Changing a minibinder on the surface of a plasmid stabilization protein

The surface this binder covers is a patchwork of methionines, prolines and charged side chains, mostly arginines. It belongs to a plasmid stabilization protein from Hyphomicrobiales, and the 93-residue minibinder meets it with two helices and the loop between them. Every structure and outcome here comes from computation, with no experiment behind it.

Target: MAVAFSPAAVQDLEEIGDYIHTDNPIAAYHVIAELRVRCNRLVDMPRMGVPRPELWAGLRAFPFRRYVVFYTVEGEDVRIERILHGARDIETIFGKEDERPEG

Starting binder: NEDEKDIEELELDLKIFLLFLKYQEKNPEKLSEFEFLHAIRMFFSLVKSFIFIFIIKKPKKPPGLPKKLLEKILEKFPKFFIRESKRLEKENQ

This is the structural model for those sequences.
Amino acid sequence: MAVAFSPAAVQDLEEIGDYIHTDNPIAAYHVIAELRVRCNRLVDMPRMGVPRPELWAGLRAFPFRRYVVFYTVEGEDVRIERILHGARDIETIFGKEDERPEG
Amino acid sequence: NEDEKDIEELELDLKIFLLFLKYQEKNPEKLSEFEFLHAIRMFFSLVKSFIFIFIIKKPKKPPGLPKKLLEKILEKFPKFFIRESKRLEKENQ
Repeated sequence: MAVAFSPAAVQDLEEIGDYIHTDNPIAAYHVIAELRVRCNRLVDMPRMGVPRPELWAGLRAFPFRRYVVFYTVEGEDVRIERILHGARDIETIFGKEDERPEG
Repeated sequence: NEDEKDIEELELDLKIFLLFLKYQEKNPEKLSEFEFLHAIRMFFSLVKSFIFIFIIKKPKKPPGLPKKLLEKILEKFPKFFIRESKRLEKENQ
């Protein structure tokens, strides 16, 4: 199939699963399963996510619960790049600053 | 609670689709005919899910954020549909 996870995304997924598993192992499995289903929908609609070129050229994102799924599209192949908590400073994680010290 | 999960899943799908429509309005992309058909299916699926959950299954529960999201989708989807239909018609001629 045409959806792959980067090493960083695999690590992100493991951290999410471990965090939830501490309090609710059943919920952890369901969240991971649902996330995989939603990522697989990108095969049918690769452009469903919103482009975020200011973070990384070719990057797209869609929300999932408290997380944001970041991915790229190469031809017909989708690669999940990161899965990050929405409260995190996304620009710092990607090394990109959108805000200026003065407006 | 399975009913709360249905509402949460609907809310997420509404958010994702609304963000997609907002982006396409400002920055139209050349969607394939396959992608356009899936967007249409998504729209009707969201409307059906909303009706089933809030009109049929839980008529006394106020729909809250899902209603607001669906209203915004109803405002944007017809414009998206018309624009994409015309674009694809031209390409197939």

At the start, the binder's first helix lays L12, I16 and L19 against target P63, F20 against target M45, R47 and M48, and Y23 against target P51. The loop and second helix cover target D44 through R47. Each variant is made from the best design so far and compared with it. Residues belong to the binder unless marked as the target's.

True or false: E9D with Y23M would cost the binder some binding. Prediction: true, a great deal. In the first helix, E9 sits near the like-charged target E34, and aspartate keeps that charge. Methionine removes the ring resting on target P51. The variant cannot be placed reliably on the target, and either change could be responsible.

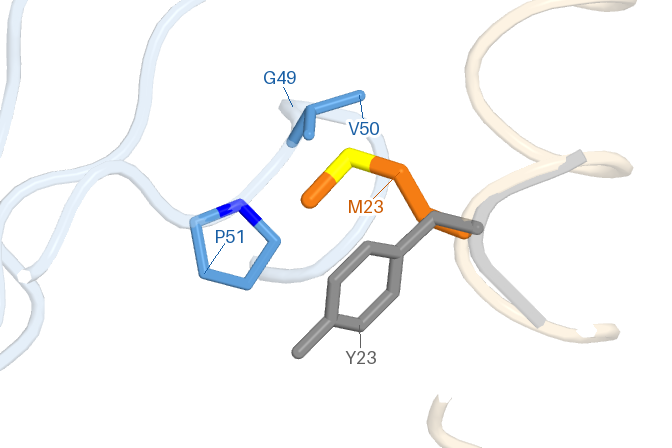
Y23M laid onto the earlier pose near target G49, V50 and P51, with the old side chain gray, the new one orange and target residues blue. In every panel, a dashed line is a polar contact in that particular model; the discussion ignores those that don't recur across predictions.

Are Q24F and K30A likely to make the binder stickier? Prediction: no, less sticky. Q24 in the first helix and K30 in the loop only graze target R47. No dependable binding position emerges for the variant, and those faint contacts do not explain the decline.

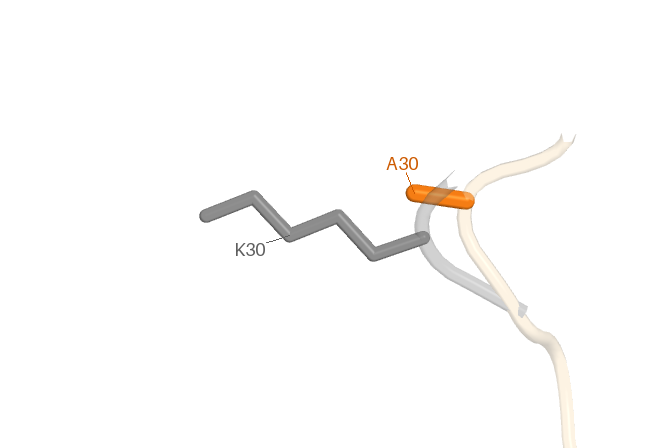
K30A, with no target residue close enough to draw.

Would dropping E9V from the panel mean missing a better binder? Prediction: no, binding declines. Valine removes the negative charge near target E34, which sounds helpful, yet the binder's placement becomes uncertain. Valine's poor fit to helices may outweigh any relief from repulsion.

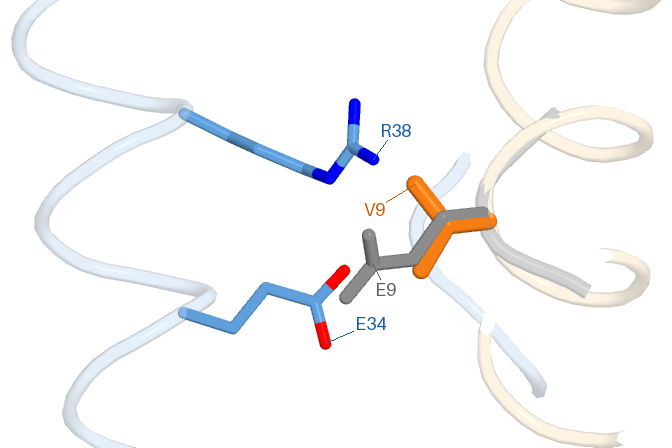
E9V laid onto the earlier pose, beside target E34 and R38.

Is it true that Y23Q with E35W would leave binding unaffected? Prediction: no, it drops sharply. Besides removing the ring at target P51, this takes away the second-helix acid that lies against target P46 and forms a salt bridge with target R47. Tryptophan cannot replace that charge pairing, though without a trustworthy model of the complex, the cause stays open.

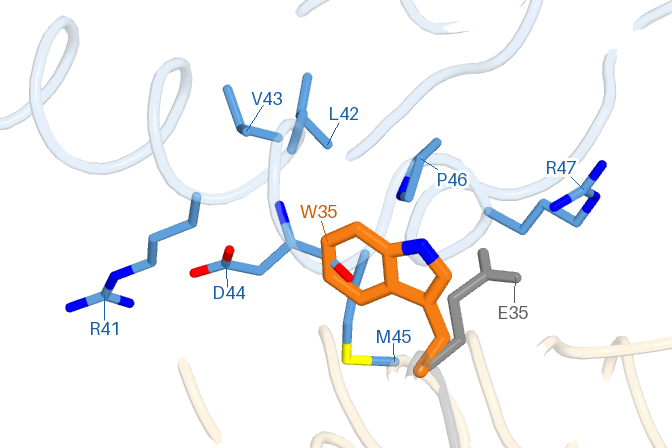
E35W laid onto the earlier pose, near target M45, P46 and R47.

True or false: L19V with A39I would weaken binding. Prediction: true, binding is lost. The side chain at target P63 shrinks, while the small second-helix residue against target M45 grows. A gap at one site or crowding at the other is plausible, but the new contacts are unresolved.

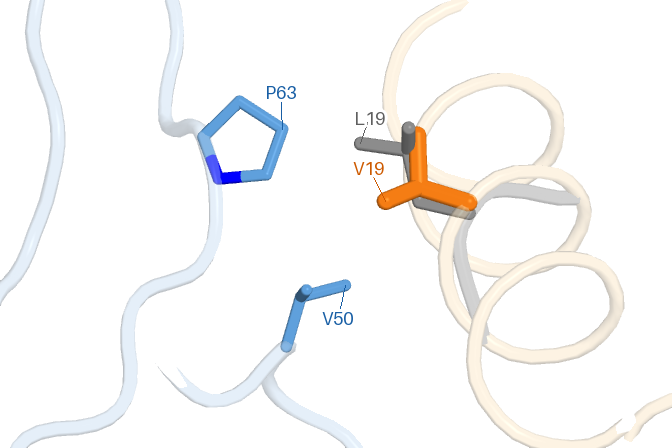
L19V laid onto the earlier pose, with target V50 and P63.

Is Y23M alone likely to tighten the binder's hold? Prediction: no, it loosens greatly. This single change is enough to leave the binder without a convincing position. Aromatic rings stack well on proline, so flexible methionine is probably a poor partner for target P51.

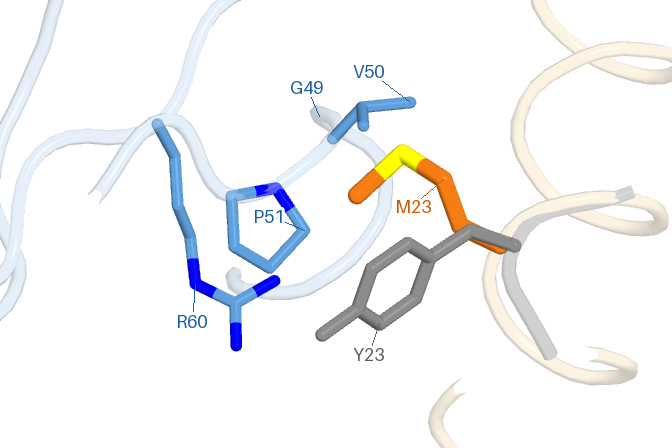
Y23M laid onto the earlier pose, near target V50, P51 and R60.

Would skipping Y23L with H38M mean overlooking a better binder? Prediction: no, binding falls steeply. Leucine offers target P51 no ring, and methionine replaces the second-helix histidine lying against target D44 and M45. The complex is uncertain. The result fits a need for tyrosine at 23, though H38M may contribute.

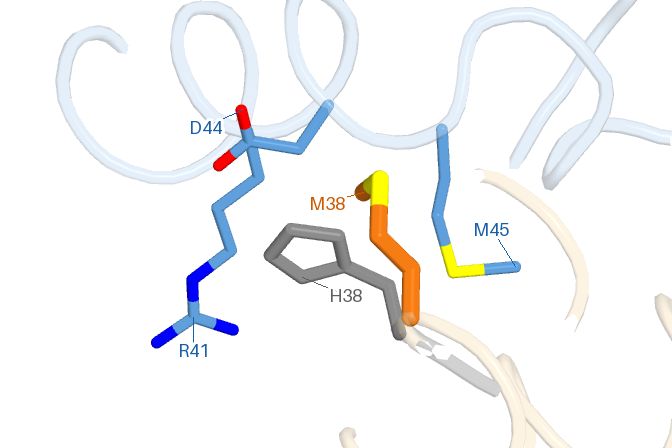
H38M laid onto the earlier pose, by target R41, D44 and M45.

Would F20L with F34N leave binding as it is? Prediction: no, it drops heavily. Two rings go at once, one from target M45, R47 and M48, the other from target D44. Smaller side chains may cover too little surface, but there is no reliable arrangement in which to check.

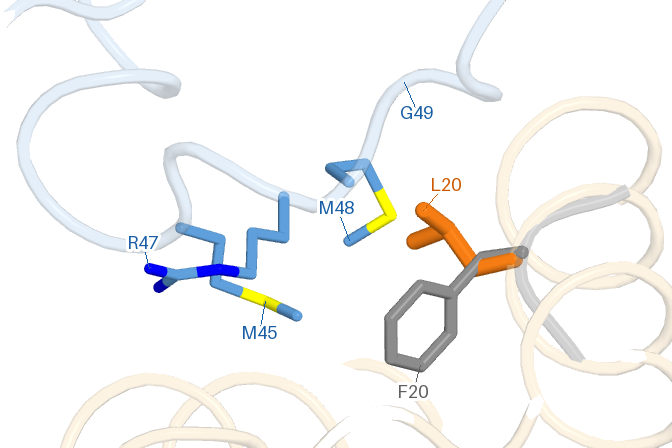
F20L laid onto the earlier pose, against target M45, R47 and M48.

True or false: K5E with F34K would cost some binding. Prediction: false, it gains a great deal. In the second helix, K34 still lies against target D44 and adds a salt bridge that phenylalanine cannot make. Its neighbour E35 gains contact with target M45. In the first helix, K5 only brushes target H30, and E5 has no steady partner. The new charge pair is an appealing explanation, although the changes are not tested apart. Both carry forward.

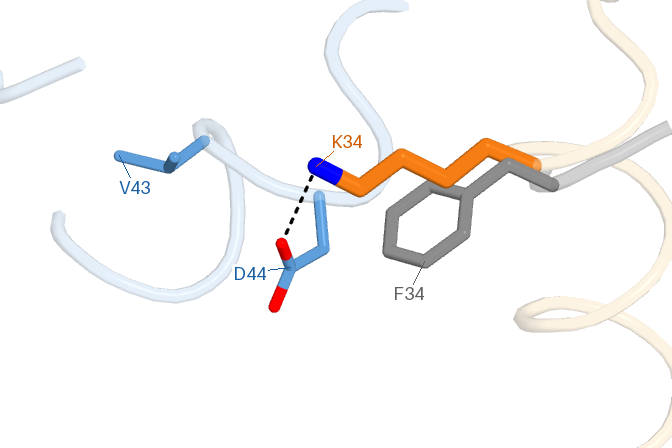
F34K beside target V43 and D44.

Are D13A and I51V likely to make the binder stickier? Prediction: yes, stickier. Alanine gives up the first helix's salt bridges to target R38 and R41 and just skims target P63. The binder shifts: L12 leaves target R38, P63 and F64, while E5 and E8 reach target R66, E5 with a salt bridge. Position 51, in the second helix, has no steady contact before or after. Releasing the old bridges may allow a better seating, but neither change is isolated. Both are kept.

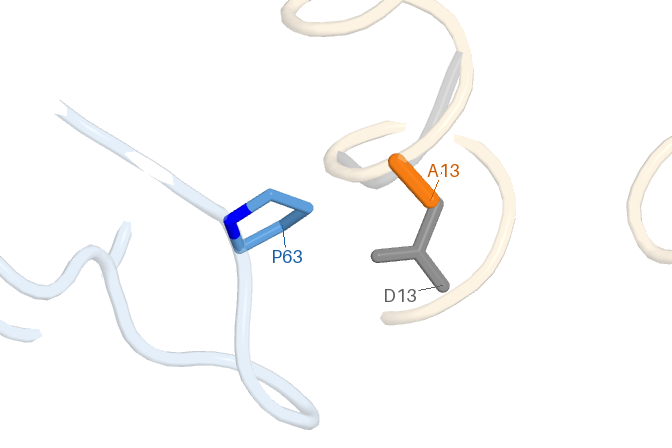
D13A near target P63, with the old binder laid onto the new pose.

Would leaving out A13N mean missing a better binder? Prediction: yes, it binds better. Asparagine rests against target P63, which alanine hardly reaches, although packing is lost between E8 and target R66 and between I16 and target F62. It may suit this spot by offering aspartate's size without its charge. N13 joins the best design so far.

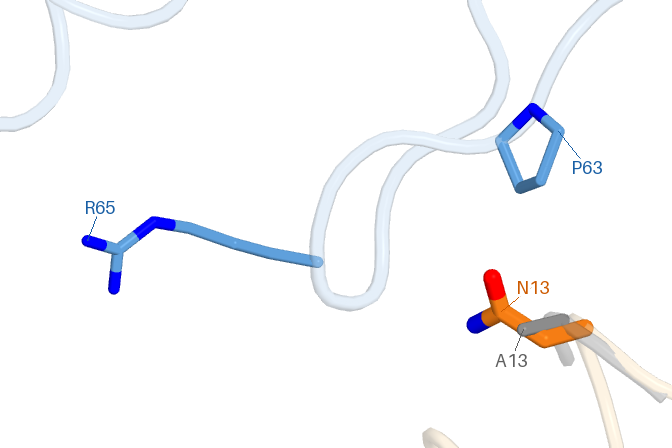
A13N with target P63 and R65.

Is it true that M42L would leave binding unaffected? Prediction: no, it drops sharply. Neither side chain at this second-helix position touches the target consistently, so the contacts do not account for the loss.

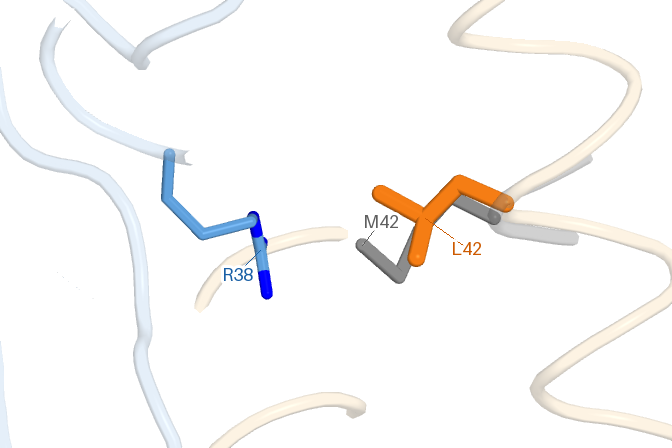
M42L with target R38.

True or false: D6E with I16Y would reduce binding. Prediction: false, binding stays about the same. Position 6 has no steady partner either way. Tyrosine keeps isoleucine's contacts with target P63 and V68, adds target V50 and A61, and hydrogen bonds to target R52. Other contacts appear too, including L19 with target V50. There seems to be room for a ring here, but a wider footprint brings no clear predicted gain, and neither change is kept.

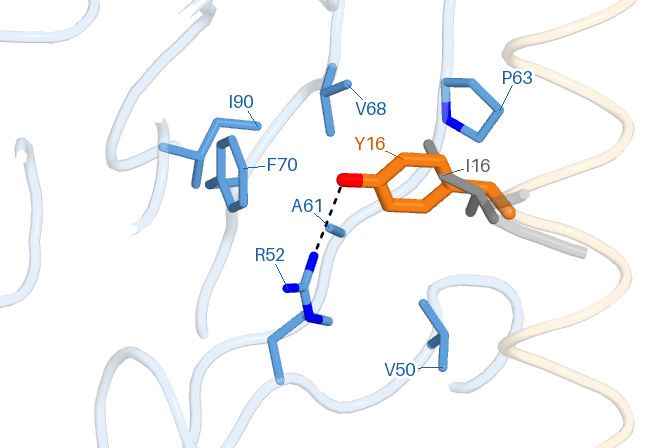
I16Y among target V50, R52, A61, P63 and V68.

Are E5K and E35K likely to strengthen the binder's grip? Prediction: no, it weakens greatly. E5 lies against target R66. E35 touches target M45 and holds target R47 through both a salt bridge and a backbone hydrogen bond. Lysines would put positive charge beside both arginines, so repulsion is a reasonable guess, though the variant has no settled placement.

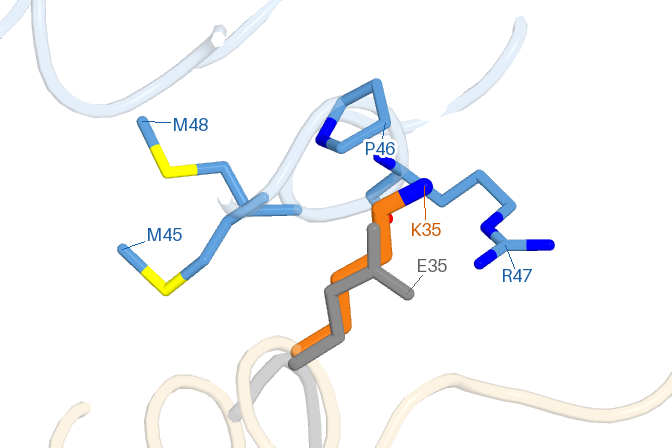
E35K laid onto the earlier pose, beside target M45 through M48.

Would discarding F20H with H38V mean losing a better binder? Prediction: no, binding declines steeply. H20 still meets target V50, now F20's partner, and V38 keeps histidine's contacts with target M45 and M48. However, K34 loses its salt bridge to target D44. That loss, a more polar ring at 20 or a smaller side chain at 38 could each matter.

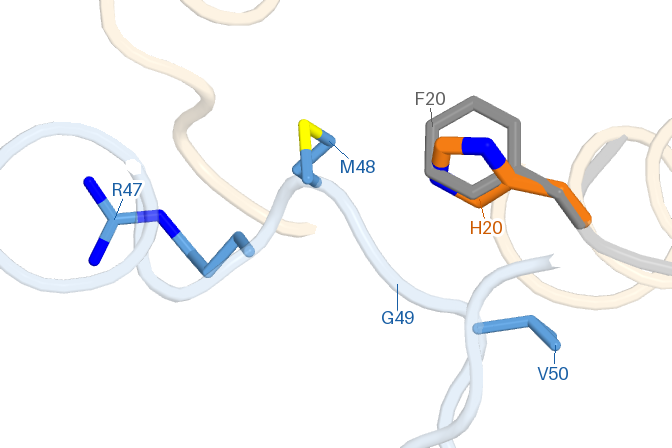
F20H near target R47, M48, G49 and V50.

Would L19V alone leave binding untouched? Prediction: no, it falls a long way. Leucine only brushes target V50 and R52, while valine sits against target V50, so the contacts offer little explanation. Valine branches close to the backbone and may destabilize the first helix, which would also fit the earlier variant containing it.

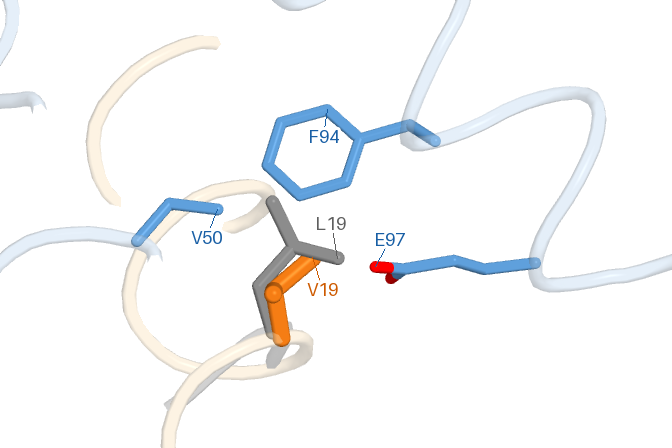
L19V near target V50, F94 and E97, with the old binder laid onto the new pose.

True or false: K34R with E35Y would cost some binding. Prediction: true, much is lost. Arginine keeps the positive charge that pairs with target D44, but tyrosine removes the acid that pairs with target R47. No credible complex results. Losing E35 is a natural suspect, though the bulkier arginine cannot be cleared.

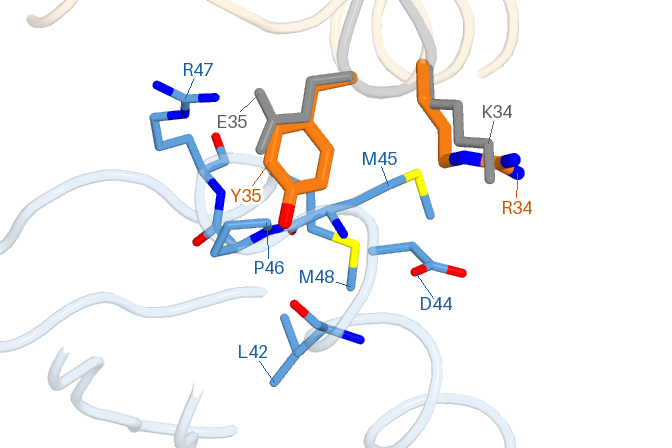
K34R and E35Y laid onto the earlier pose, near target D44, M45 and R47.

Are I16T and E35D likely to make the binder stickier? Prediction: no, far less sticky. Threonine keeps target P63 but trades target V68 for target V50, bringing a polar group into a greasy patch. Aspartate still touches target M45 and R47 and hydrogen bonds to the backbone of target R47 and M48, yet the salt bridge disappears. Its shorter reach may matter, as may threonine's polarity.

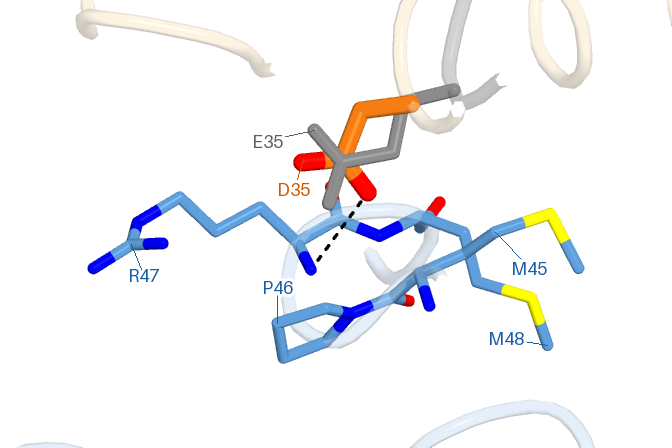
E35D beside target M45, P46, R47 and M48.

Would dropping E8Q mean missing a better binder? Prediction: no, binding declines sharply. In the first helix, E8 forms a salt bridge with target R66, whereas glutamine finds no steady partner. The two side chains are nearly the same size, which points to the charge as the important feature.

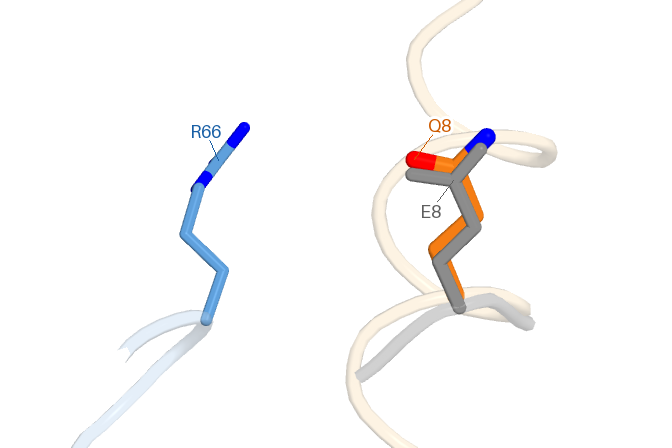
E8Q with target R66.

The best design overall is the one reached with A13N. It differs from the start by K5E, D13N, F34K and I51V, and is predicted to bind far better, with a confidently modelled interface.

Final binder: NEDEEDIEELELNLKIFLLFLKYQEKNPEKLSEKEFLHAIRMFFSLVKSFVFIFIIKKPKKPPGLPKKLLEKILEKFPKFFIRESKRLEKENQ

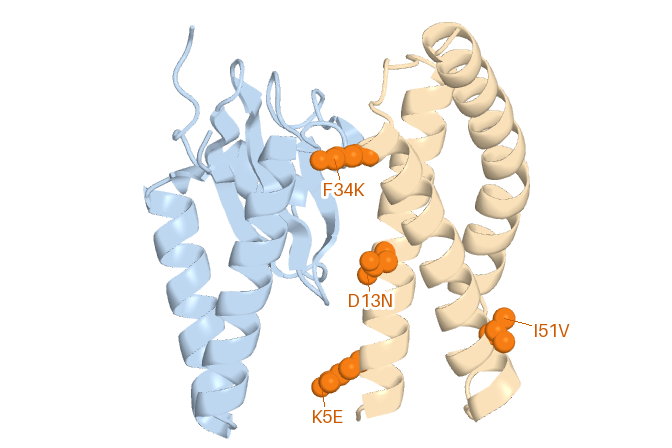
The final complex, with the target pale blue, the binder pale orange and side chains that differ from the start as orange spheres.

The predictions favor a binder that covers this target's greasy patches and matches the charges around them. That means tyrosine at 23 on target P51, with F20 on target V50, I16 on target P63 and V68, and L12 along target R66, Y67, V68 and G86. Neutral asparagine at 13 suits target P63, and H38 covers target M45 and M48. The favored charge pairs are glutamate at 8 with target R66, lysine at 34 with target D44, and glutamate at 35 with target R47. E29 also pairs with target R60, though it is never varied.

Single changes support the choices at 8, 13 and 23, while the others rest on paired changes or modelled contacts. The predictions argue against neutralizing, reversing or shortening the acids that face arginines, giving up the ring at 23, and putting valine at 9 or 19. They also favor keeping L19 and M42, even though those side chains make little or no contact with the target.